Minibinder design against a Paracoccaceae lipocalin/cytosolic fatty-acid binding domain-containing protein

Target sequence: MRGMSLIAVAALAACQSGPAARQDSVPLRNPTAVVASRTGSDVAQLRGDWRIAEAAGVPVGLGVIVRDDRITLGNAVYHAIGDGRYSHDGKQLWLHWVDVGYRTAALGDPAGRMVFVMNRGGALAPDRRSAAHEILDWYGYDLTRLRRATE

Starting binder, 65 residues: QSEREEILREYRELRKRMREIRRERKALAKRGEVDPALQRVMEALGEEYHALEQILGVNGAEVDQ

Here is the predicted structure of the unmutated complex.
């Protein structure tokens, strides 16, 4: 009984850590946590120019350009694969949350390579920040590693 | 505005249930266990959370008061 399914699950989680290649390659997301993308978002309202306000694994302050079929993050172009998910060179970026006014959104790589909160139309409001954090935490992202623009 | 108050109650109950489910997942994780049924429940609750935020036009922090 002891060596059955749970050790195999732990081995899969350890494989997701990819630890040998990088010292800070501890994943930004708990690989055993459930994760899903935001499927009901309105792509037309998401479209436009954003700035990363908080992040791990990607620079704070980076511009993010959202179009119907892609998200451009610096020099990387993530192409839409449906359901709020985007792909670039075998890496994925998922929309996890967007506020009802489409001024703040939370995105991440489920493999734990990056996670960020992007914003537009002024400063990142505390209520939208808290809501974004709650959902990212629900999906297992390590929020203690997020950095803010002025911190 | 009885309908809005009912939806607010549902939203608060949903968030309470989400916290309970997160605790259950943590307990399973401490034992090295994963429950696929629990994972399906968590996925469904996340979707319901997004839907209720949309209907209410509020963010979670605003209703914790």
């Amino acid at each position: 009984m002891r060596g059955m399914s749970l050790i195999a699950v732990a081995a899969l989680a350890a494989c997701q850590s990819g630890p040998a290649a990088r010292q800070d390659s501890v994943p930004l997301r708990n690989p055993t946590a459930v994760v899903a993308s935001r499927t009901g978002s309105d792509v037309a309202q998401l479209r436009g120019d954003w700035r990363i306000a908080e992040a791990a694994g990607v620079p704070v302050g980076l511009g993010v350009i959202v179009r119907d079929d892609r998200i451009t993050l610096g020099n990387a172009v993530y192409h839409a694969i449906g359901d709020g998910r985007y792909s670039h060179d075998g890496k994925q970026l998922w929309l996890h949350w967007v506020d009802v006014g489409y001024r703040t959104a939370a995105l991440g790589d489920p493999a734990g390579r990056m996670v960020f909160v992007m914003n537009r139309g002024g400063a990142l409001a505390p209520d939208r920040r808290s809501a974004a954090h709650e959902i990212l935490d629900w999906y297992g992202y390590d929020l203690t590693r997020l950095r803010r623009a002025t911190e | 505005q009885s309908e809005r108050e009912e939806i607010l109650r549902e939203y608060r109950e949903l968030r309470k249930r989400m916290r309970e489910i997160r605790r259950e997942r943590k307990a399973l994780a401490k034992r090295g266990e994963v429950d696929p049924a629990l994972q399906r429940v968590m996925e469904a609750l996340g979707e319901e959370y997004h839907a209720l935020e949309q209907i209410l036009g509020v963010n979670g922090a605003e209703v914790d008061q």

All structures and binding outcomes described here were predicted by computation, not measured.

Trial 1. Flag on M42R: possible affinity loss against the starting design, as predicted. The mutation put a positive charge in place of a flexible hydrophobic side chain in the binder's second helix. Neither version could be placed reliably on the target, so no contacts were available to explain the drop. The mutation was discarded.

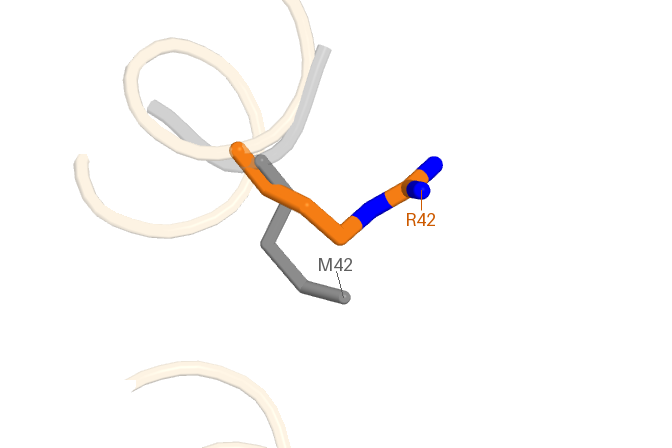
The M42R site, with the old binder laid onto the new pose and no target residue near enough to draw; close-ups show the old side chain in gray, the new in orange and target residues in blue. Dashes in these pictures mark polar contacts in a single prediction; the text counts only contacts that most of the models share.

Trial 2. The short version for M18F with L45A: likely worse predicted binding than the starting design. M18F added a rigid ring to the binder's first helix, while L45A cut a leucine in the second down to a methyl group. The binding geometry remained uncertain, and the loss could not be assigned to either mutation. Neither was kept.

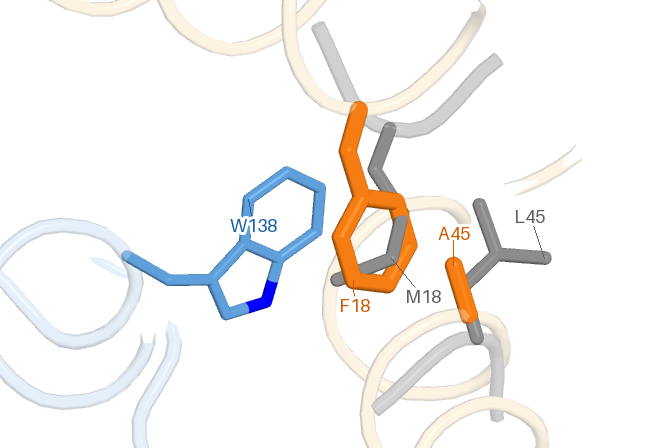
M18F and L45A, shown with target W138.

Trial 3. E6R / the target: essentially no predicted effect. This reversed a charge near the beginning of the binder's first helix. No dependable arrangement of the complex emerged with either residue, and the starting sequence remained the best design so far.

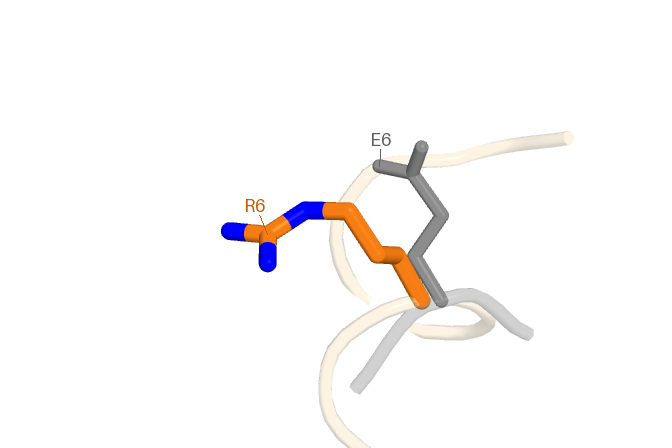
The E6R site, with no target residue near enough to draw.

Trial 4. M18W was computed against the best design so far, and the outcome was negative for binding. The binder still had no well-defined position on the target. Both variants with an aromatic residue at binder position 18 had now lost ground, which hinted that a slim, flexible methionine fitted better, though no reliable contacts backed that reading. M18 stayed.

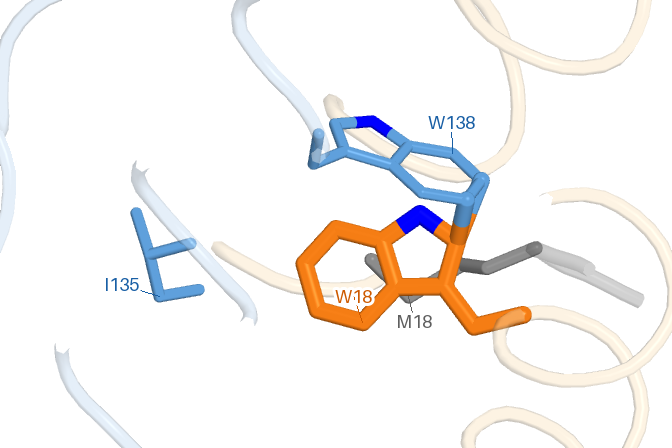
M18W, shown with target I135 and W138.

Trial 5. Flag on H50Y with Q54D: a possible large gain in predicted affinity. With these mutations in its second helix, the binder settled into a well-defined position for the first time. Binder Y50 lay against target R38, H96 and Y139, and formed hydrogen bonds to the H96 backbone and to Y139. Binder D54, one turn along the helix, made a salt bridge with target R38.

The chemistry looked complementary. Tyrosine offers a broad ring for packing with a hydroxyl at its tip, and aspartate supplies the negative charge that glutamine lacks for pairing with arginine. This trial alone could not divide the credit between them. Both mutations were carried forward in the new best design so far.

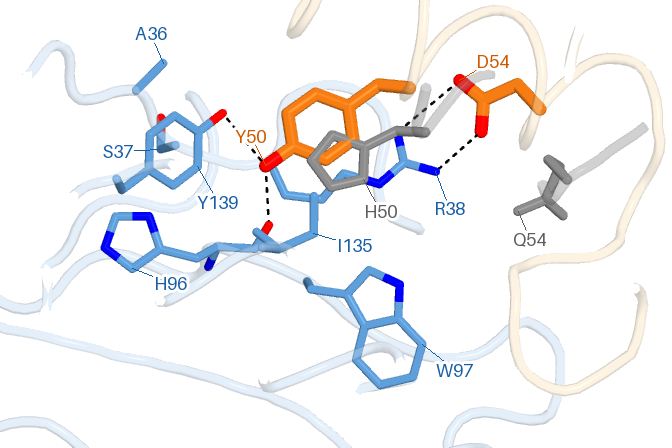
H50Y and Q54D, shown with target residues including R38, H96, W97 and Y139.

Trial 6. The short version for R25Y: likely better predicted binding. In the binder's first helix, R25 had formed hydrogen bonds to the backbone of target D137 and W138. Y25 turned to a target loop instead, resting against T32 and A33 and hydrogen bonding to N30, T32 and the A33 backbone. Binder Q39 also picked up a contact with target V34.

A plausible reading was that the small side chains of this loop left room for a flat ring, which covered them better than a flexible, charged arginine could. R25Y joined H50Y and Q54D in the best design so far.

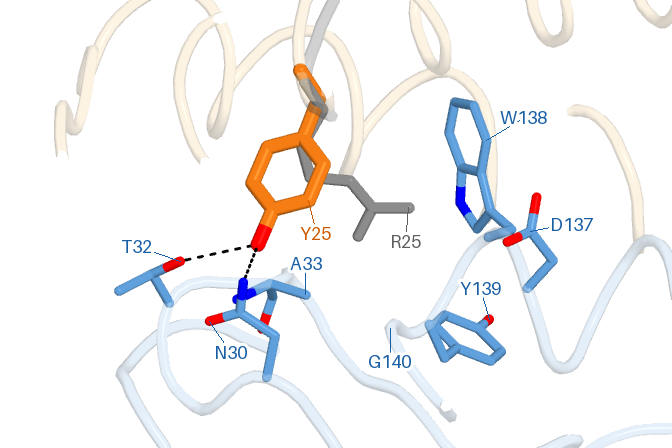
R25Y, shown with target residues including N30, T32, A33, D137 and W138.

Trial 7. Y49W with V58P / the target: predicted to be unfavorable. In the binder's second helix, Y49 had rested on target I135, and the larger W49 reached W97 and A131 as well. In the following binder loop, V58 had only grazed target V100, whereas P58 lay against D127 and R128. Binder N59 gained a hydrogen bond to the target D127 backbone, and binder V63 met target V100.

Against these gains, target W97 lost its hydrogen bond from binder E53 and its packing with binder N59, and binder Y25 no longer rested on target T32. The new contacts apparently did not make up for those displaced, though neither mutation could be singled out here. Both were dropped.

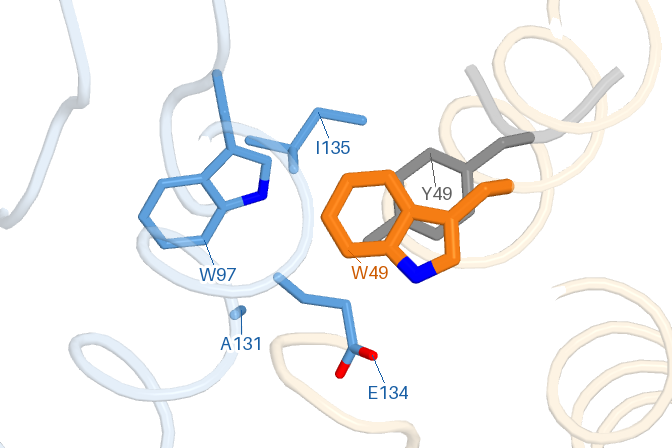
Y49W from the Y49W and V58P variant, shown with target W97, A131, E134 and I135.

Trial 8. Y49W alone was computed against the best design so far, and the outcome was strongly negative for binding. Binder W49 kept the contact that tyrosine had made with target I135 and added one with W138. No losses appeared elsewhere, so the contacts did not explain the size of the drop. Touching more of the target had not been enough to improve the prediction, and Y49 was retained.

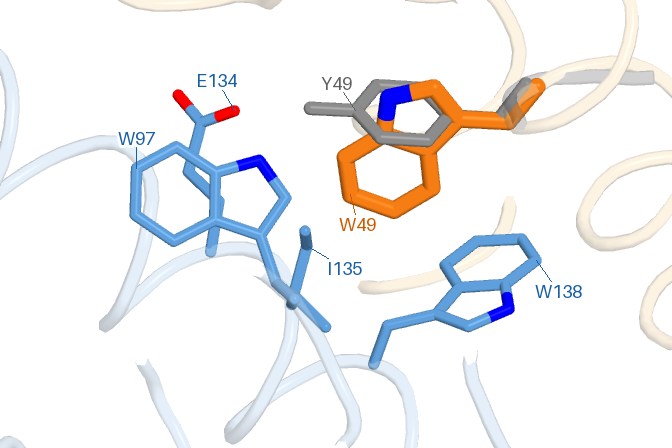
Y49W, shown with target W97, E134, I135 and W138.

Trial 9. Flag on E6R, this time in the design carrying R25Y, H50Y and Q54D: probably neutral for predicted affinity. Neither glutamate nor arginine at binder position 6 made a lasting contact with the target. This end of the first helix seemed to lie outside the interface, consistent with the flat result in trial 3. The mutation was not adopted.

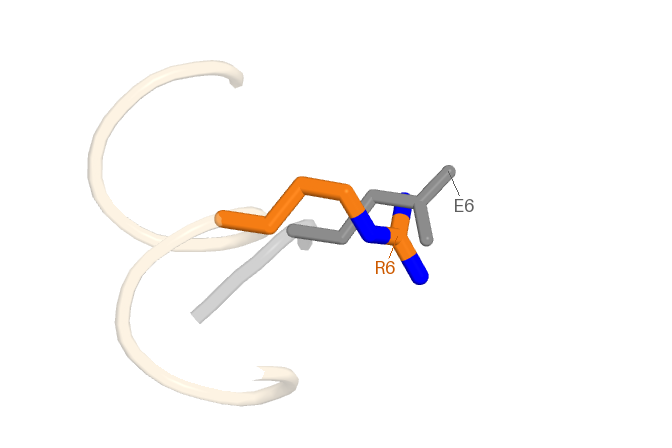
The E6R site, again with no target residue near enough to draw.

Trial 10. The short version for Y50H: likely much worse predicted binding. This restored the binder's original histidine while leaving D54 in place. H50 still lay against target R38 and hydrogen bonded to Y139, but it lost the packing with Y139 and the hydrogen bond to the H96 backbone. Farther away, binder Y25 lost its packing with target T32.

Histidine's smaller ring and shorter reach probably could not span the space among these target residues. The reversion showed that Y50 mattered in its own right, although it left the separate value of D54 open. Y50 stayed.

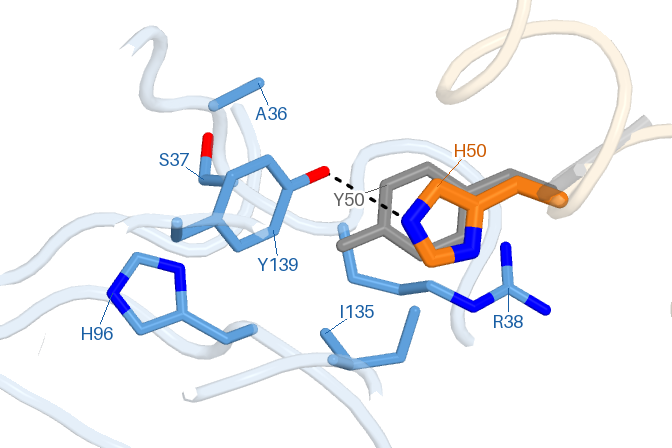
Y50H, shown with target residues including R38, H96 and Y139.

Trial 11. Y50H with V58P / the target: predicted to be strongly unfavorable. The binder lost the tyrosine that had engaged target R38, H96 and Y139, and took a proline in the loop that had brushed target V100. It could no longer be placed with any certainty. Y50H had already been costly alone, so the most that could be said of V58P was that it offered no rescue. Neither was kept.

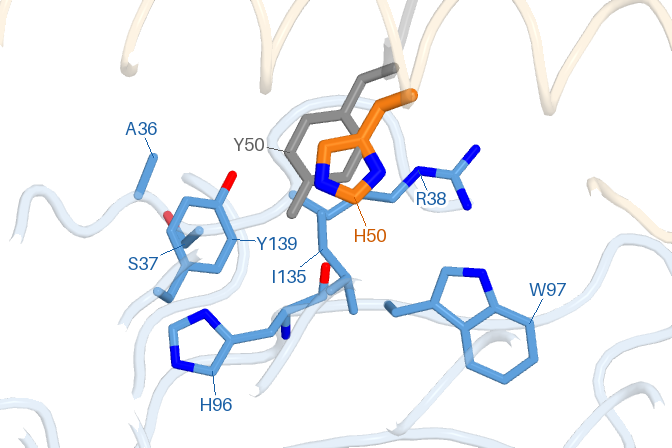
Y50H from the Y50H and V58P variant, shown with target residues including R38, H96, W97 and Y139.

Trial 12. E53R was computed against the best design so far, and the outcome was strongly negative for binding. In the binder's second helix, E53 had formed a salt bridge with target R38 and a hydrogen bond with W97. R53 brought a positive charge close to R38 and hydrogen bonded to the target V98 backbone instead.

The binder shifted on the target. Its Y50 lost both packing and hydrogen bonding with target Y139, and its N59 left target W97 and bonded to the V100 backbone. Turning an attraction to R38 into a repulsion was the likely cause, and the new backbone bonds did not appear to compensate. E53 was retained.

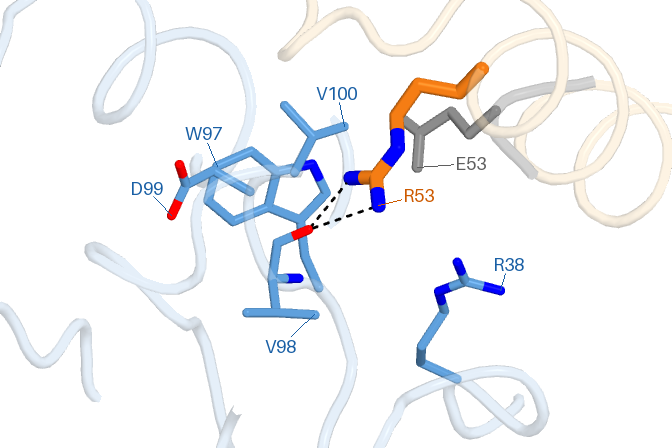
E53R, shown with target R38, W97, V98, D99 and V100.

Trial 13. Flag on E53R with V58P: a possible large loss of predicted affinity. The variant removed the binder glutamate that had paired with target R38 and W97, and stiffened the nearby binder loop. No trustworthy binding geometry remained from which to read new contacts. The charge reversal alone had been enough for a large loss, so the proline's share was unknown. Both were discarded.

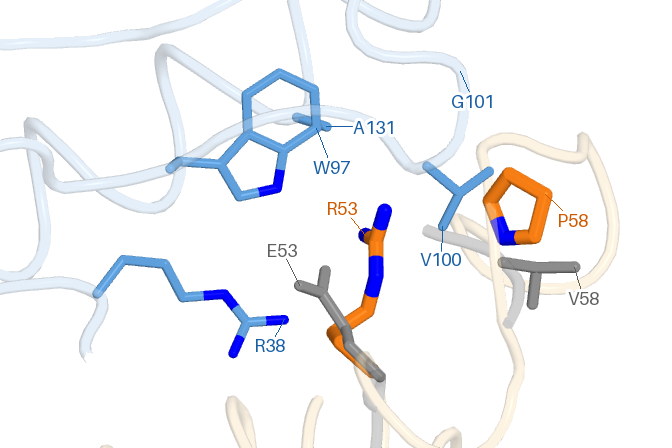
E53R and V58P, with the variant laid onto the earlier design's pose, shown with target residues including R38, W97 and V100.

Trial 14. The short version for Q39N with E53R: likely worse predicted binding. Early in the binder's second helix, the shorter N39 preserved glutamine's hydrogen bond to the target T32 backbone and its contact with target V34. Binder R53 again traded the salt bridge and the W97 bond for a like charge beside target R38 and a bond to the V98 backbone. Binder N59 again reached the target V100 backbone.

The loss was milder than with E53R alone, and this time binder Y50 kept hold of target Y139. Q39N may have softened the penalty, but its unchanged contacts did not show how. Neither mutation was carried forward.

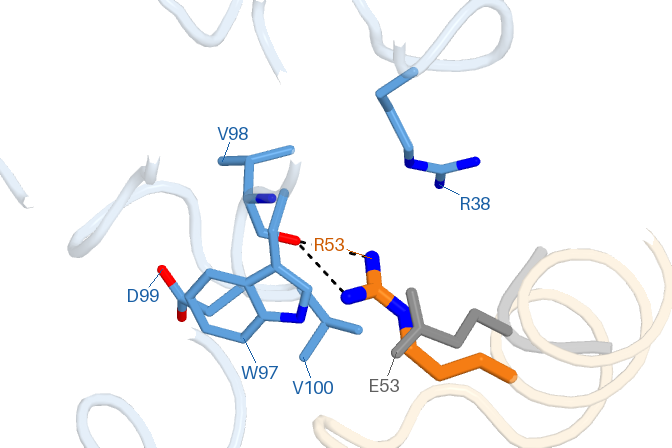
E53R from the Q39N and E53R variant, shown with target R38, W97, V98, D99 and V100.

Trial 15. Y25W / the target: no appreciable predicted effect. Binder W25 lay against target N30 and A33, without tyrosine's hydrogen bonds to that loop or its packing with T32. Since the prediction held up, the benefit at this position probably came more from an aromatic face covering the loop than from any particular hydrogen bond. With nothing gained, Y25 stayed.

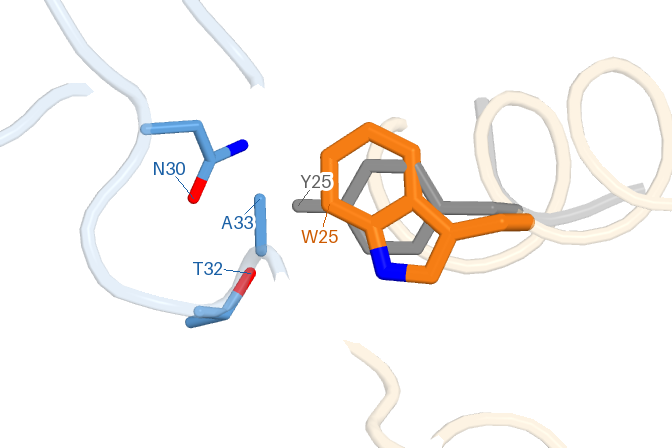
Y25W, shown with target N30, T32 and A33.

Trial 16. E43L with Y49W was computed against the best design so far, and the outcome was roughly flat for binding. In the binder's second helix, L43 touched target V34 as glutamate had, while W49 kept target I135 and added E134. The backbone of binder M42 gained a hydrogen bond to target W138, and binder Y50 gained packing with target H96 and I135. Binder Y25 lost its contacts with target T32 and its bond to the A33 backbone.

Because Y49W alone had been so costly, E43L appeared to offset it, perhaps because leucine is a more natural partner for valine. E43L was not tested by itself, so its value alongside Y49 remained unknown. The pair was not adopted.

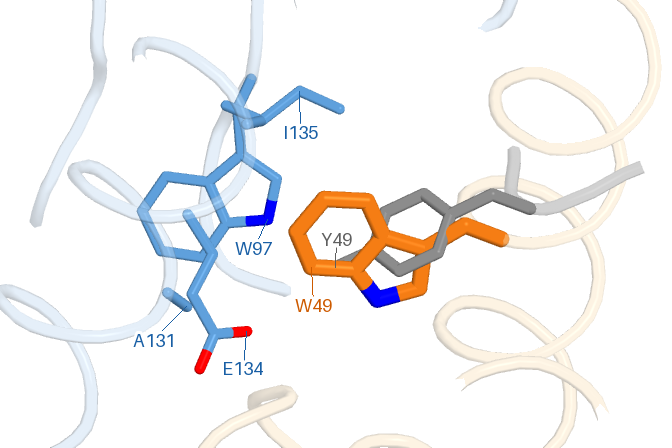
Y49W from the E43L and Y49W variant, shown with target W97, A131, E134 and I135.

Trial 17. Flag on E53P: a possible large loss of predicted affinity. Proline could reproduce neither binder E53's salt bridge to target R38 nor its hydrogen bond to W97, and the complex no longer had a well-defined arrangement. Proline also lacks the backbone NH that a helix needs, so distortion of the second helix may have added to the cost. As with arginine, the result pointed to the value of an acid here, and E53 stayed.

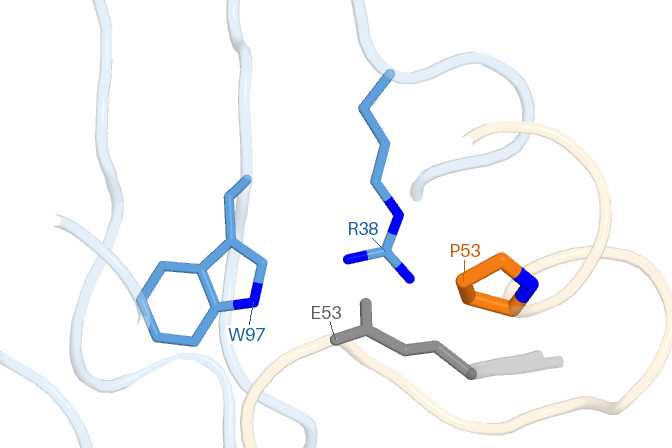
E53P, shown with target R38 and W97.

Trial 18. The short version for I21T: likely no real change in predicted binding. In the binder's first helix, threonine kept isoleucine's contact with target W138. Both side chains branch close to the backbone, and the smaller, more polar one apparently retained enough surface to meet the ring. The best design so far kept I21.

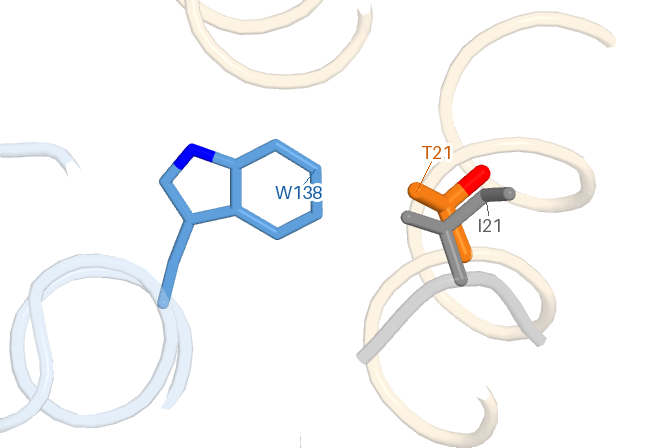
I21T, shown with target W138.

Trial 19. Q39K with M42I / the target: predicted to be unfavorable. Both second-helix positions kept their partners. Binder K39 bonded to the target T32 backbone and touched target V34, while binder I42 lay against target V34 and W138. The visible change was at binder Y25, which lost its hydrogen bonds to target N30 and T32 and its packing with T32.

The added charge or the branched isoleucine may have altered how the binder sat on this loop. However, similar contacts had been lost without cost in trial 15, so they did not fully explain the result, and neither mutation was isolated. Both were dropped.

The best design overall was the one from trial 6. It carried R25Y, H50Y and Q54D, had a confidently modelled interface, and was predicted to bind far better than the starting design.

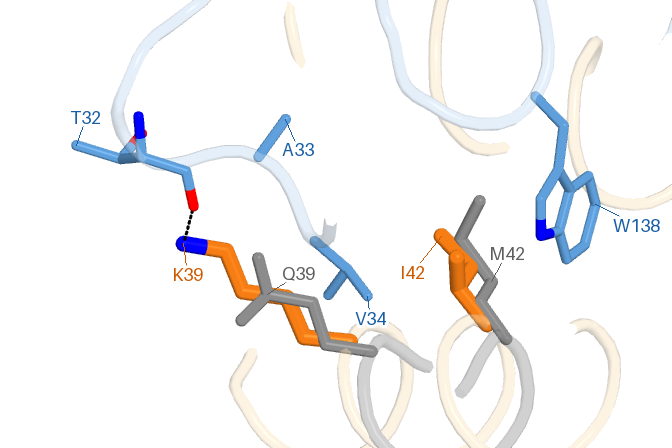
Q39K and M42I, shown with target T32, A33, V34 and W138.

Final binder sequence: QSEREEILREYRELRKRMREIRREYKALAKRGEVDPALQRVMEALGEEYYALEDILGVNGAEVDQ

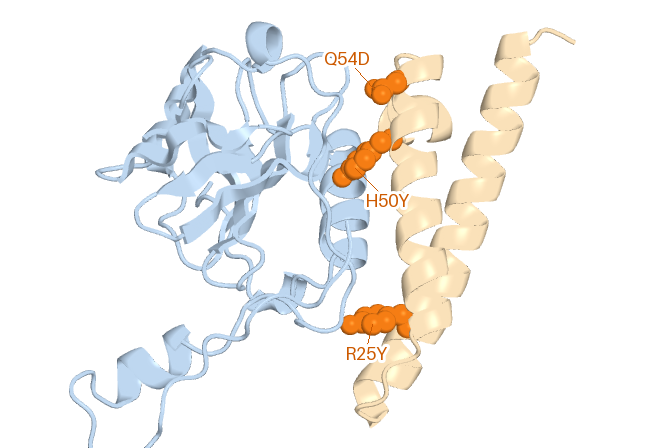
The whole final complex, with the target in pale blue, the binder in pale orange and the side chains that differ from the start as orange spheres.

For this target, the predictions favored above all a tyrosine at binder position 50, reaching target R38, H96 and Y139, with acidic side chains beside it to pair with R38. Binder E53, which also bonded to target W97, had the clearest support, while D54 was tested only together with Y50. At binder position 25 they favored an aromatic ring over the target loop from N30 to A33, with tyrosine and tryptophan about equal.

The rest of the modelled interface paired hydrophobic packing with complementary charges, though few of these positions were tested individually. Binder M18, I21, M42 and L45 gathered around target W138, with threonine tolerated at 21, and binder Y49 covered target I135. Binder Q39, M42 and E43 met target V34. Binder R15 and R19 formed salt bridges with target E134, as binder R22 and K26 did with target D137.

The predictions argued against histidine at binder position 50, arginine or proline at 53, and tryptophan at 49 as a lone change. More tentatively, they disfavored aromatic residues at 18 and arginine at 42, both tried before the binder had a settled position. Proline at 58 appeared only in losing combinations and was never judged alone, and reversing the charge at position 6, away from the interface, brought no predicted benefit.